Fitting a minibinder to the strands of a cupin protein

An exposed sheet of β-strands poses an awkward chemical problem: a binder must cover its nonpolar side chains without cutting nearby charges off from water. The site here, on a cupin domain-containing protein from Pseudomonadota, was largely such a surface, and the binder was a helical minibinder of 72 residues. All structures and binding outcomes below came from a model, and none was measured.

The target sequence, possibly one domain of the protein: MLRAMFITGIFVSAAIASGTAAAHDPVTWNETVYEVLLDGETTSGQISIFYSETEKPSGPPLHVHDDATETFYVLKGKTKFVVEGKDVIVEEGGVAFVPKGAAHTYRVLDPKGGQQLTILAPAGFEHFFARMAAEGLKIPQDMERINEVAKEFKIRFVGPPLPADE

The starting binder: DIEALIDALEALKDVLKKKFGDNGNLEEFMDNLIDVFKEYDDDDDDDDPDDKFDELIVKLIKKTQKKKKKKK

In silico complex, binder last:
């Protein structure tokens, strides 16, 4: 049912022709695929939800969202979260919560990688990853530019990613 | 307002089922999320939305953790 509707409507318009379609297209940044599933515009800015996937252990640098909370649902891949210096291991089906202003990071520990849903409340930074991908910015080589763009999304990078050692 | 959010979450459940197939834990998480927002909608005392969302997320976490502990 959804396949038929999707093919009829969306295939004709092509993803590159519409800015709205581009907002939902998956992007790859920092070896992670990100896809916005619930755009903040749909919820009047109250929440957004995005999906992320990696095929190996990975994680972002330590960072802060100055005006948003994050709730992570782990779909696949045991993941270590560090929130304000406190470690927690979240298994498949588990949840991690990051309060507004809390310094945090995570590392997918499963050798096959992981899959997550992230709920942002309020919405606002769900399009940061598309911006990173569009400008081709890489950690650590482009951190100065990444930090400049991050200000637009009220993100502050405050430390390195978690190390790869187990 | 809240009704539109709930409708969007219901539609997202169908998208998630298509993307990930049948996944009982994920469906239950989404049902819990929707239920939490339905509880918010039933409360006519509309205080600061930021405080309300934090409270709602805490309820969601508790619901999800209780389900995990029932696992054998």
């Amino acid at each position: 049912m959804l396949r038929a509707m999707f093919i009829t409507g969306i295939f004709v318009s092509a993803a590159i022709a519409s800015g709205t379609a581009a907002a939902h297209d998956p992007v790859t940044w920092n070896e992670t695929v990100y896809e916005v599933l619930l755009d903040g515009e749909t919820t009047s800015g109250q929440i957004s939800i995005f999906y992320s996937e990696t095929e190996k252990p990975s994680g972002p640098p330590l960072h802060v969202h100055d005006d948003a909370t994050e709730t992570f649902y782990v779909l696949k891949g045991k993941t270590k979260f560090v929130v304000e210096g406190k470690d927690v291991i979240v298994e498949e089906g588990g949840v991690a919560f990051v309060p507004k202003g809390a310094a945090h990071t995570y590392r997918v520990l499963d050798p096959k990688g992981g899959q997550q849903l992230t709920i942002l409340a309020p919405a606002g930074f769900e399009h940061f990853f598309a911006r990173m991908a569009a400008e081709g910015l890489k950690i650590p080589q482009d951190m100065e530019r990444i930090n400049e763009v991050a200000k637009e999304f009220k993100i502050r990078f405050v430390g390195p990613p978690l190390p790869a050692d187990e | 307002d809240i009704e539109a959010l709930i409708d969007a979450l219901e539609a997202l459940k169908d998208v998630l089922k298509k993307k990930f197939g049948d996944n009982g834990n994920l469906e239950e998480f989404m049902d819990n999320l929707i239920d939490v927002f339905k509880e918010y909608d039933d409360d006519d005392d509309d205080d600061d939305p930021d405080d309300k969302f934090d409270e709602l997320i805490v309820k969601l976490i508790k619901k999800t953790q209780k389900k995990k502990k029932k696992k054998k």

At the start, the binder's first helix lay against target L37, I49 and Y51, its second against target Y73, L75 and I119, and its third against target V95, F97 and A121. Every edit was to the binder, and each mutant was made from and compared with the baseline, the best design up to that point.

Taken together, N25->S and F29->K in the second helix appeared to disfavor predicted binding by a wide margin. The mutant could not be placed reliably on the target. N25 had only grazed target Y73, whereas F29 had rested on target Y73, V95 and I119. Forcing a charge into that nonpolar patch was the likelier fault, since burying lysine strips away its water. The starting design remained the baseline.

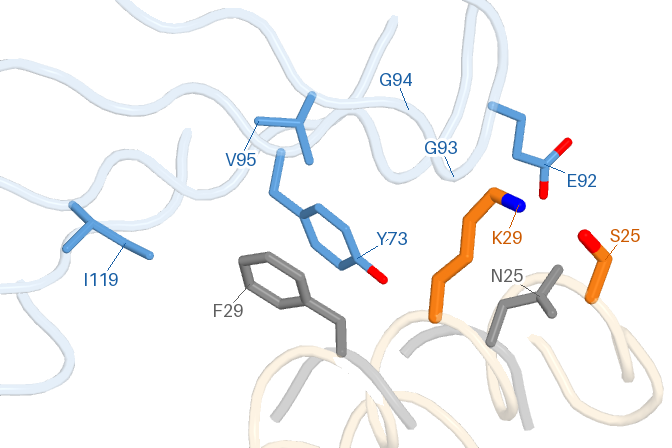
F29->K and N25->S near target Y73, V95 and I119, with old side chains gray, new ones orange and target residues blue. Only one of the repeated predictions is pictured each time, with dashes for its possible hydrogen bonds; a bond that most other predictions lack is treated as absent in the text.

With I57->M, V58->K and K68->R in the third helix, the binder was predicted to bind more readily. M57 gave up isoleucine's contact with target T71, kept F97 and reached I119 and A121. K58 also lay against target F97, where valine had made no lasting contact, while R68 had no regular partner. The longer, flexible chains at 57 and 58 may have covered the sheet better, though neither was tested alone. All three edits entered the baseline.

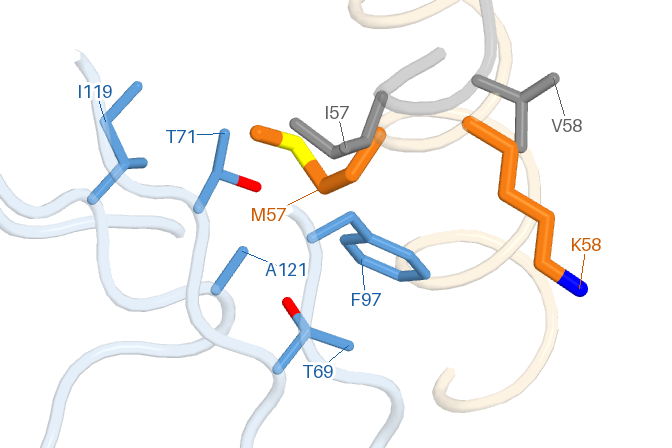
I57->M and V58->K beside target T71, F97, I119 and A121.

The mutant carrying N25->D and D50->L was expected to come out level with the baseline. Position 25 still only brushed target Y73. In the loop before the third helix, D50 had formed a salt bridge with target K100, and leucine found nothing to replace it. Exposed salt bridges compete with water, so this one may have contributed little. Neither edit was kept.

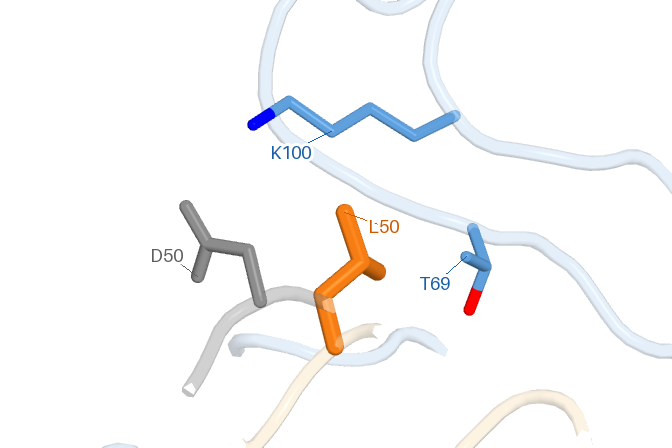
D50->L near target T69 and K100.

After L5->A, A11->E and K19->R in the first helix, the modelled binder likely bound more loosely. L5 had spanned target T43, Q46 and I47, but alanine reached only T43. E11 made a glancing contact with target A21, and R19 preserved the salt bridge to target E35. Lost packing at position 5 was a plausible cause, and the baseline stood.

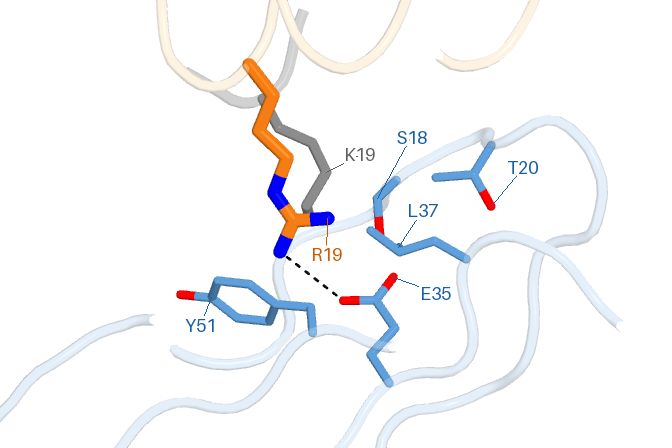
K19->R beside target E35, L37 and Y51.

For D1->G and F29->Y, the computed result was a gain in binding over the baseline. The first residue hardly met the target in either form, and Y29 sat on the same target Y73, V95 and I119 as phenylalanine had. Tyrosine preserves the flat ring and adds a hydroxyl, but the contacts did not explain the gain. Both edits were carried forward.

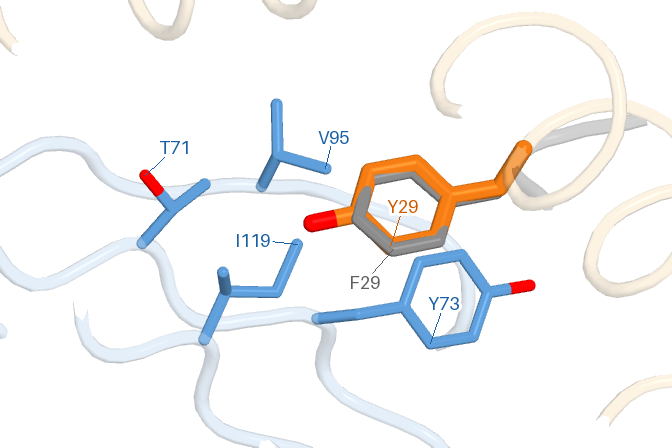
F29->Y among target T71, Y73, V95 and I119.

The mutant with G1->Q, V15->M and L26->F was one to drop, with far worse predicted binding. No dependable bound arrangement emerged. G1 and V15 had contributed little contact, but L26, in the second helix, had nestled against target Y73 and L75 and made a backbone hydrogen bond to Y73. A rigid, larger ring may not have fitted there, although the other edits could not be cleared of blame.

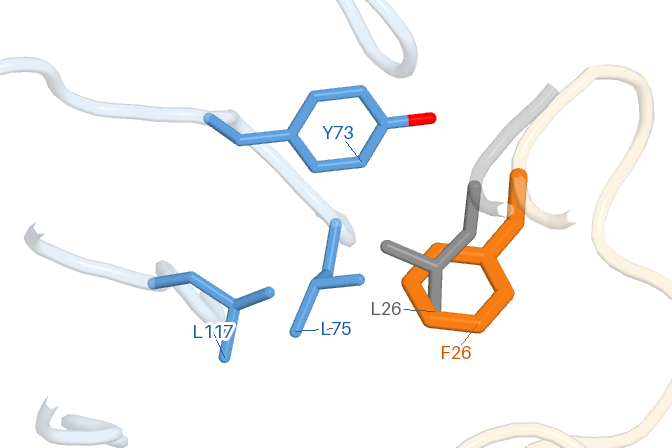
L26->F beside target Y73, L75 and L117.

As a pair, K19->L and F53->V appeared to weaken predicted binding severely. L19 lost the salt bridge to target E35 and the contact with target Y51, meeting target I10 instead. In the third helix, the smaller V53 retained target Q46 and A121 but lost P122. Either loss could have mattered, and new hydrogen bonds from binder N23 to target Y73 and the L75 backbone evidently did not compensate. Both edits were discarded.

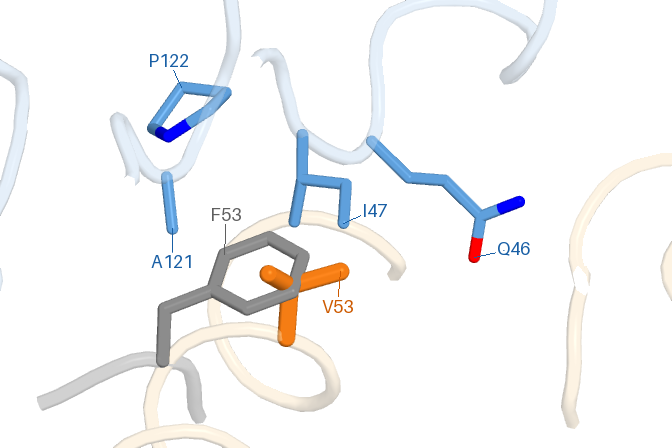
F53->V near target Q46, I47, A121 and P122.

Given L16->E and L33->F, the binder was predicted to bind far less readily. Its placement became uncertain, leaving only the old contacts as evidence. L16 in the first helix had covered target L117, and L33 in the second had covered target I119. Glutamate would have brought a charge against hydrocarbon, while phenylalanine might have crowded the sheet. The baseline was unchanged.

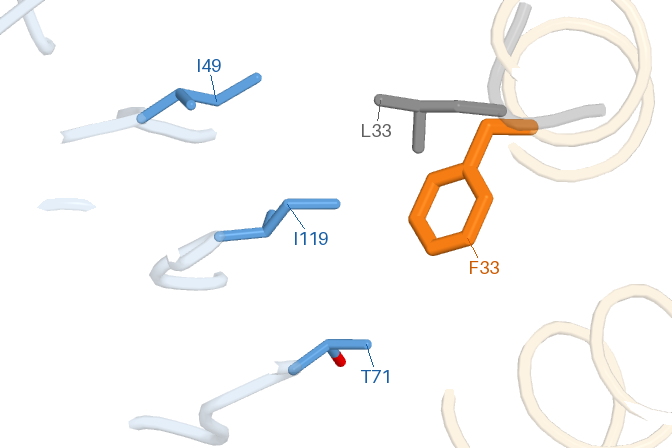
L33->F laid onto the earlier design's pose, with target I49, T71 and I119.

A mutant combining F37->Y, F53->R and R68->M was expected to finish about even with the baseline. Y37 kept its hold on target I47. R53 lost target Q46 but still lay on A121 and P122, perhaps through the hydrocarbon portion of arginine. M68 gave up a hydrogen bond that R68 had by now formed to the target G93 backbone, and rested on G93 and G94. These exchanges may have been minor or may have cancelled, and none was adopted.

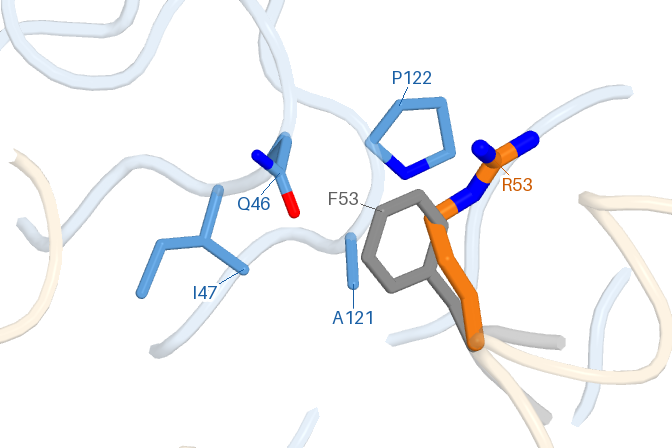
F53->R near target Q46, I47, A121 and P122.

After L16->M and D50->S, the modelled binder likely bound tighter. M16 stayed on target L117, while its neighbors gained contacts: binder L12 with target L38, binder K19 with target L37, and binder F20 with target L117. Flexible methionine may have let the first helix settle more closely, though its effect was not isolated. S50 lost the salt bridge to target K100, again suggesting that this bridge was dispensable. Both edits joined the baseline.

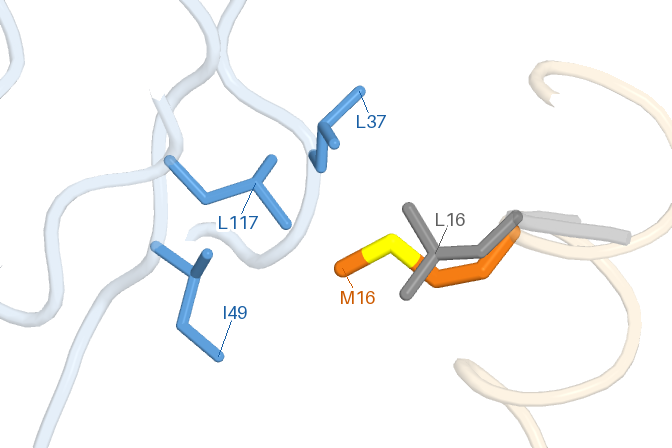
L16->M beside target L37, I49 and L117.

For K19->R and S50->L, the computed result was a large loss of binding relative to the baseline. R19 still paired with target E35 but lacked lysine's packing against target L37 and Y51. L50 merely skimmed target Q46. Because an earlier mutant had tolerated leucine at 50, suspicion fell more on arginine: matching a charge need not preserve a fit. Neither edit was retained.

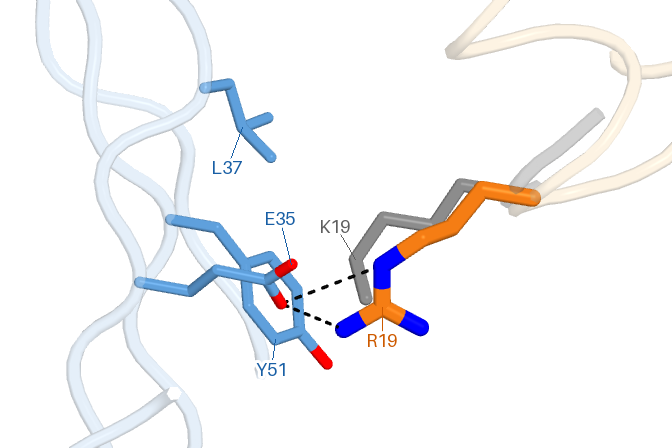
K19->R with target E35, L37 and Y51.

The mutant with K19->R, D54->E and K70->A was set aside, with worse predicted binding. Again R19 held target E35 while losing L37 and Y51. In the third helix, E54 leaned on target T69, F97 and P99, which the shorter aspartate had scarcely reached, and position 70 stayed clear of the interface. The added packing apparently did not offset the losses elsewhere.

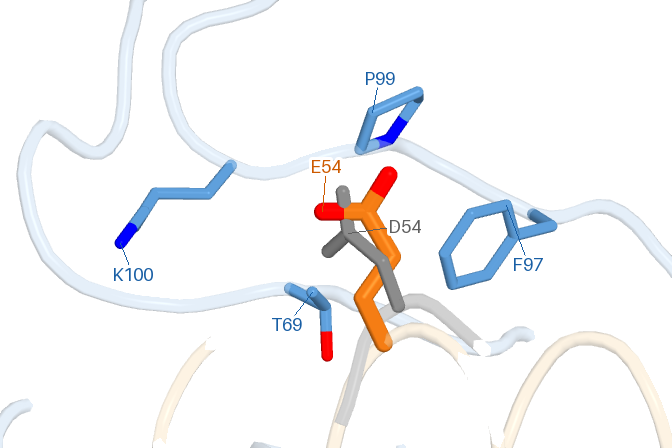
D54->E beside target T69, F97, P99 and K100.

Made together, L5->A and D54->E appeared to disfavor predicted binding strongly. E54 made the same contacts as before, but A5 no longer reached target I47. Binder L12, L26 and L33 also lost target I49, L75 and I119, respectively, suggesting a wider loosening despite some new contacts. Each edit had now appeared in two weaker mutants, never alone, so the blame could not be divided. The baseline held.

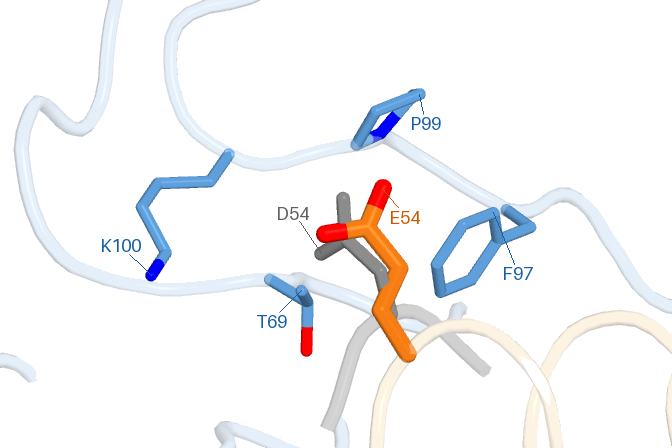
D54->E with target T69, F97, P99 and K100.

Carrying M16->E and K58->I, the binder was predicted to bind much less readily. No trustworthy complex was obtained. M16 had covered target L117, and K58 had lain along target F97. Both mutants with glutamate at 16 lacked a reliable placement, which pointed to the cost of burying a carboxylate there. The edits were rejected.

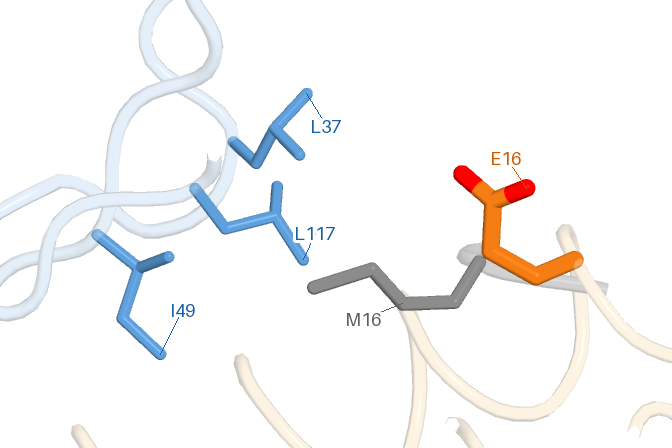
M16->E laid onto the earlier design's pose, with target L37, I49 and L117.

The mutant bearing M16->W and F20->K was expected to fall far behind the baseline. W16 left target L117 for L37 and Y51. F20 had spread across target L37, Y51, L75 and L117, whereas lysine kept only Y51. The whole binder shifted, and its L5 and L9 lost contacts. Extra bulk at 16 and the loss of the ring at 20 could each have unseated the first helix, and neither edit was kept.

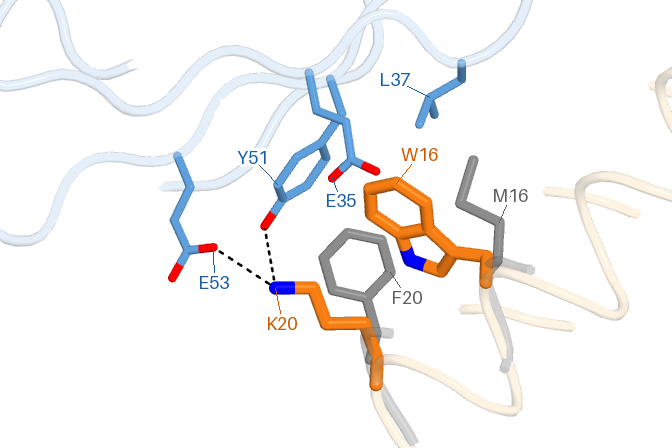
F20->K and M16->W, with the old binder laid onto the new pose, near target E35, L37, Y51 and E53.

After F53->Y and I61->V, the modelled binder likely bound as before. Y53 lost target I47 but retained Q46, A121 and P122, and the shorter V61 still reached target V95 and F97. These conservative edits seemed to preserve enough of the packing, but brought no gain and were not carried forward.

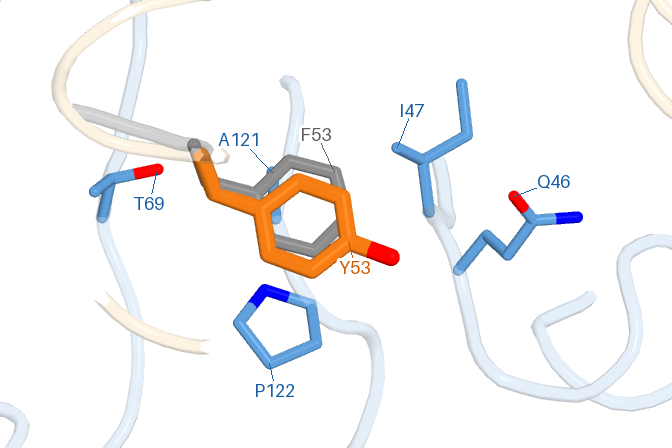
F53->Y near target Q46, I47, A121 and P122.

The best design overall carried D1->G, L16->M, F29->Y, D50->S, I57->M, V58->K and K68->R. Its predicted binding was far better than that of the starting design, and its interface was modelled with confidence.

The final sequence: GIEALIDALEALKDVMKKKFGDNGNLEEYMDNLIDVFKEYDDDDDDDDPSDKFDELMKKLIKKTQKKRKKKK

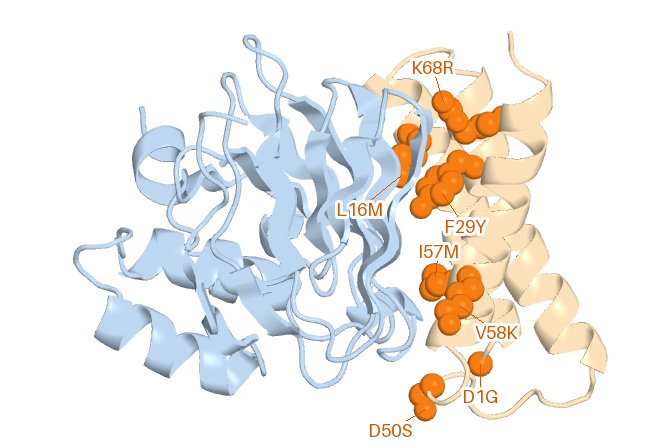
The whole final complex, with the target pale blue, the binder pale orange and side chains that differ from the start as orange spheres.

The predictions favored broad nonpolar coverage of the target's strands. On the binder's first helix, that meant leucines at 5, 9 and 12 over target I47, L37 and I49, a flexible nonpolar chain at 16 over target L117, and phenylalanine at 20. Lysine appeared to suit position 19, pairing with target E35 while lying along L37 and Y51. On the second helix, the favored design had leucines at 26 and 33 and an aromatic ring at 29 over target Y73, V95 and I119. On the third, M57, K58 and a branched nonpolar residue at 61 covered target F97. Position 53 accepted several large side chains that reached target A121 and P122, and position 50 seemed to need no salt bridge.

The predictions argued against charges at binder positions 16, 20 and 29, larger rings at 16, 26 and 33, small residues at 5 and 53, and replacement of K19. Because the edits always came in groups, these were inferences, best supported where the same edit recurred with different partners, as with glutamate at 16 and arginine at 19.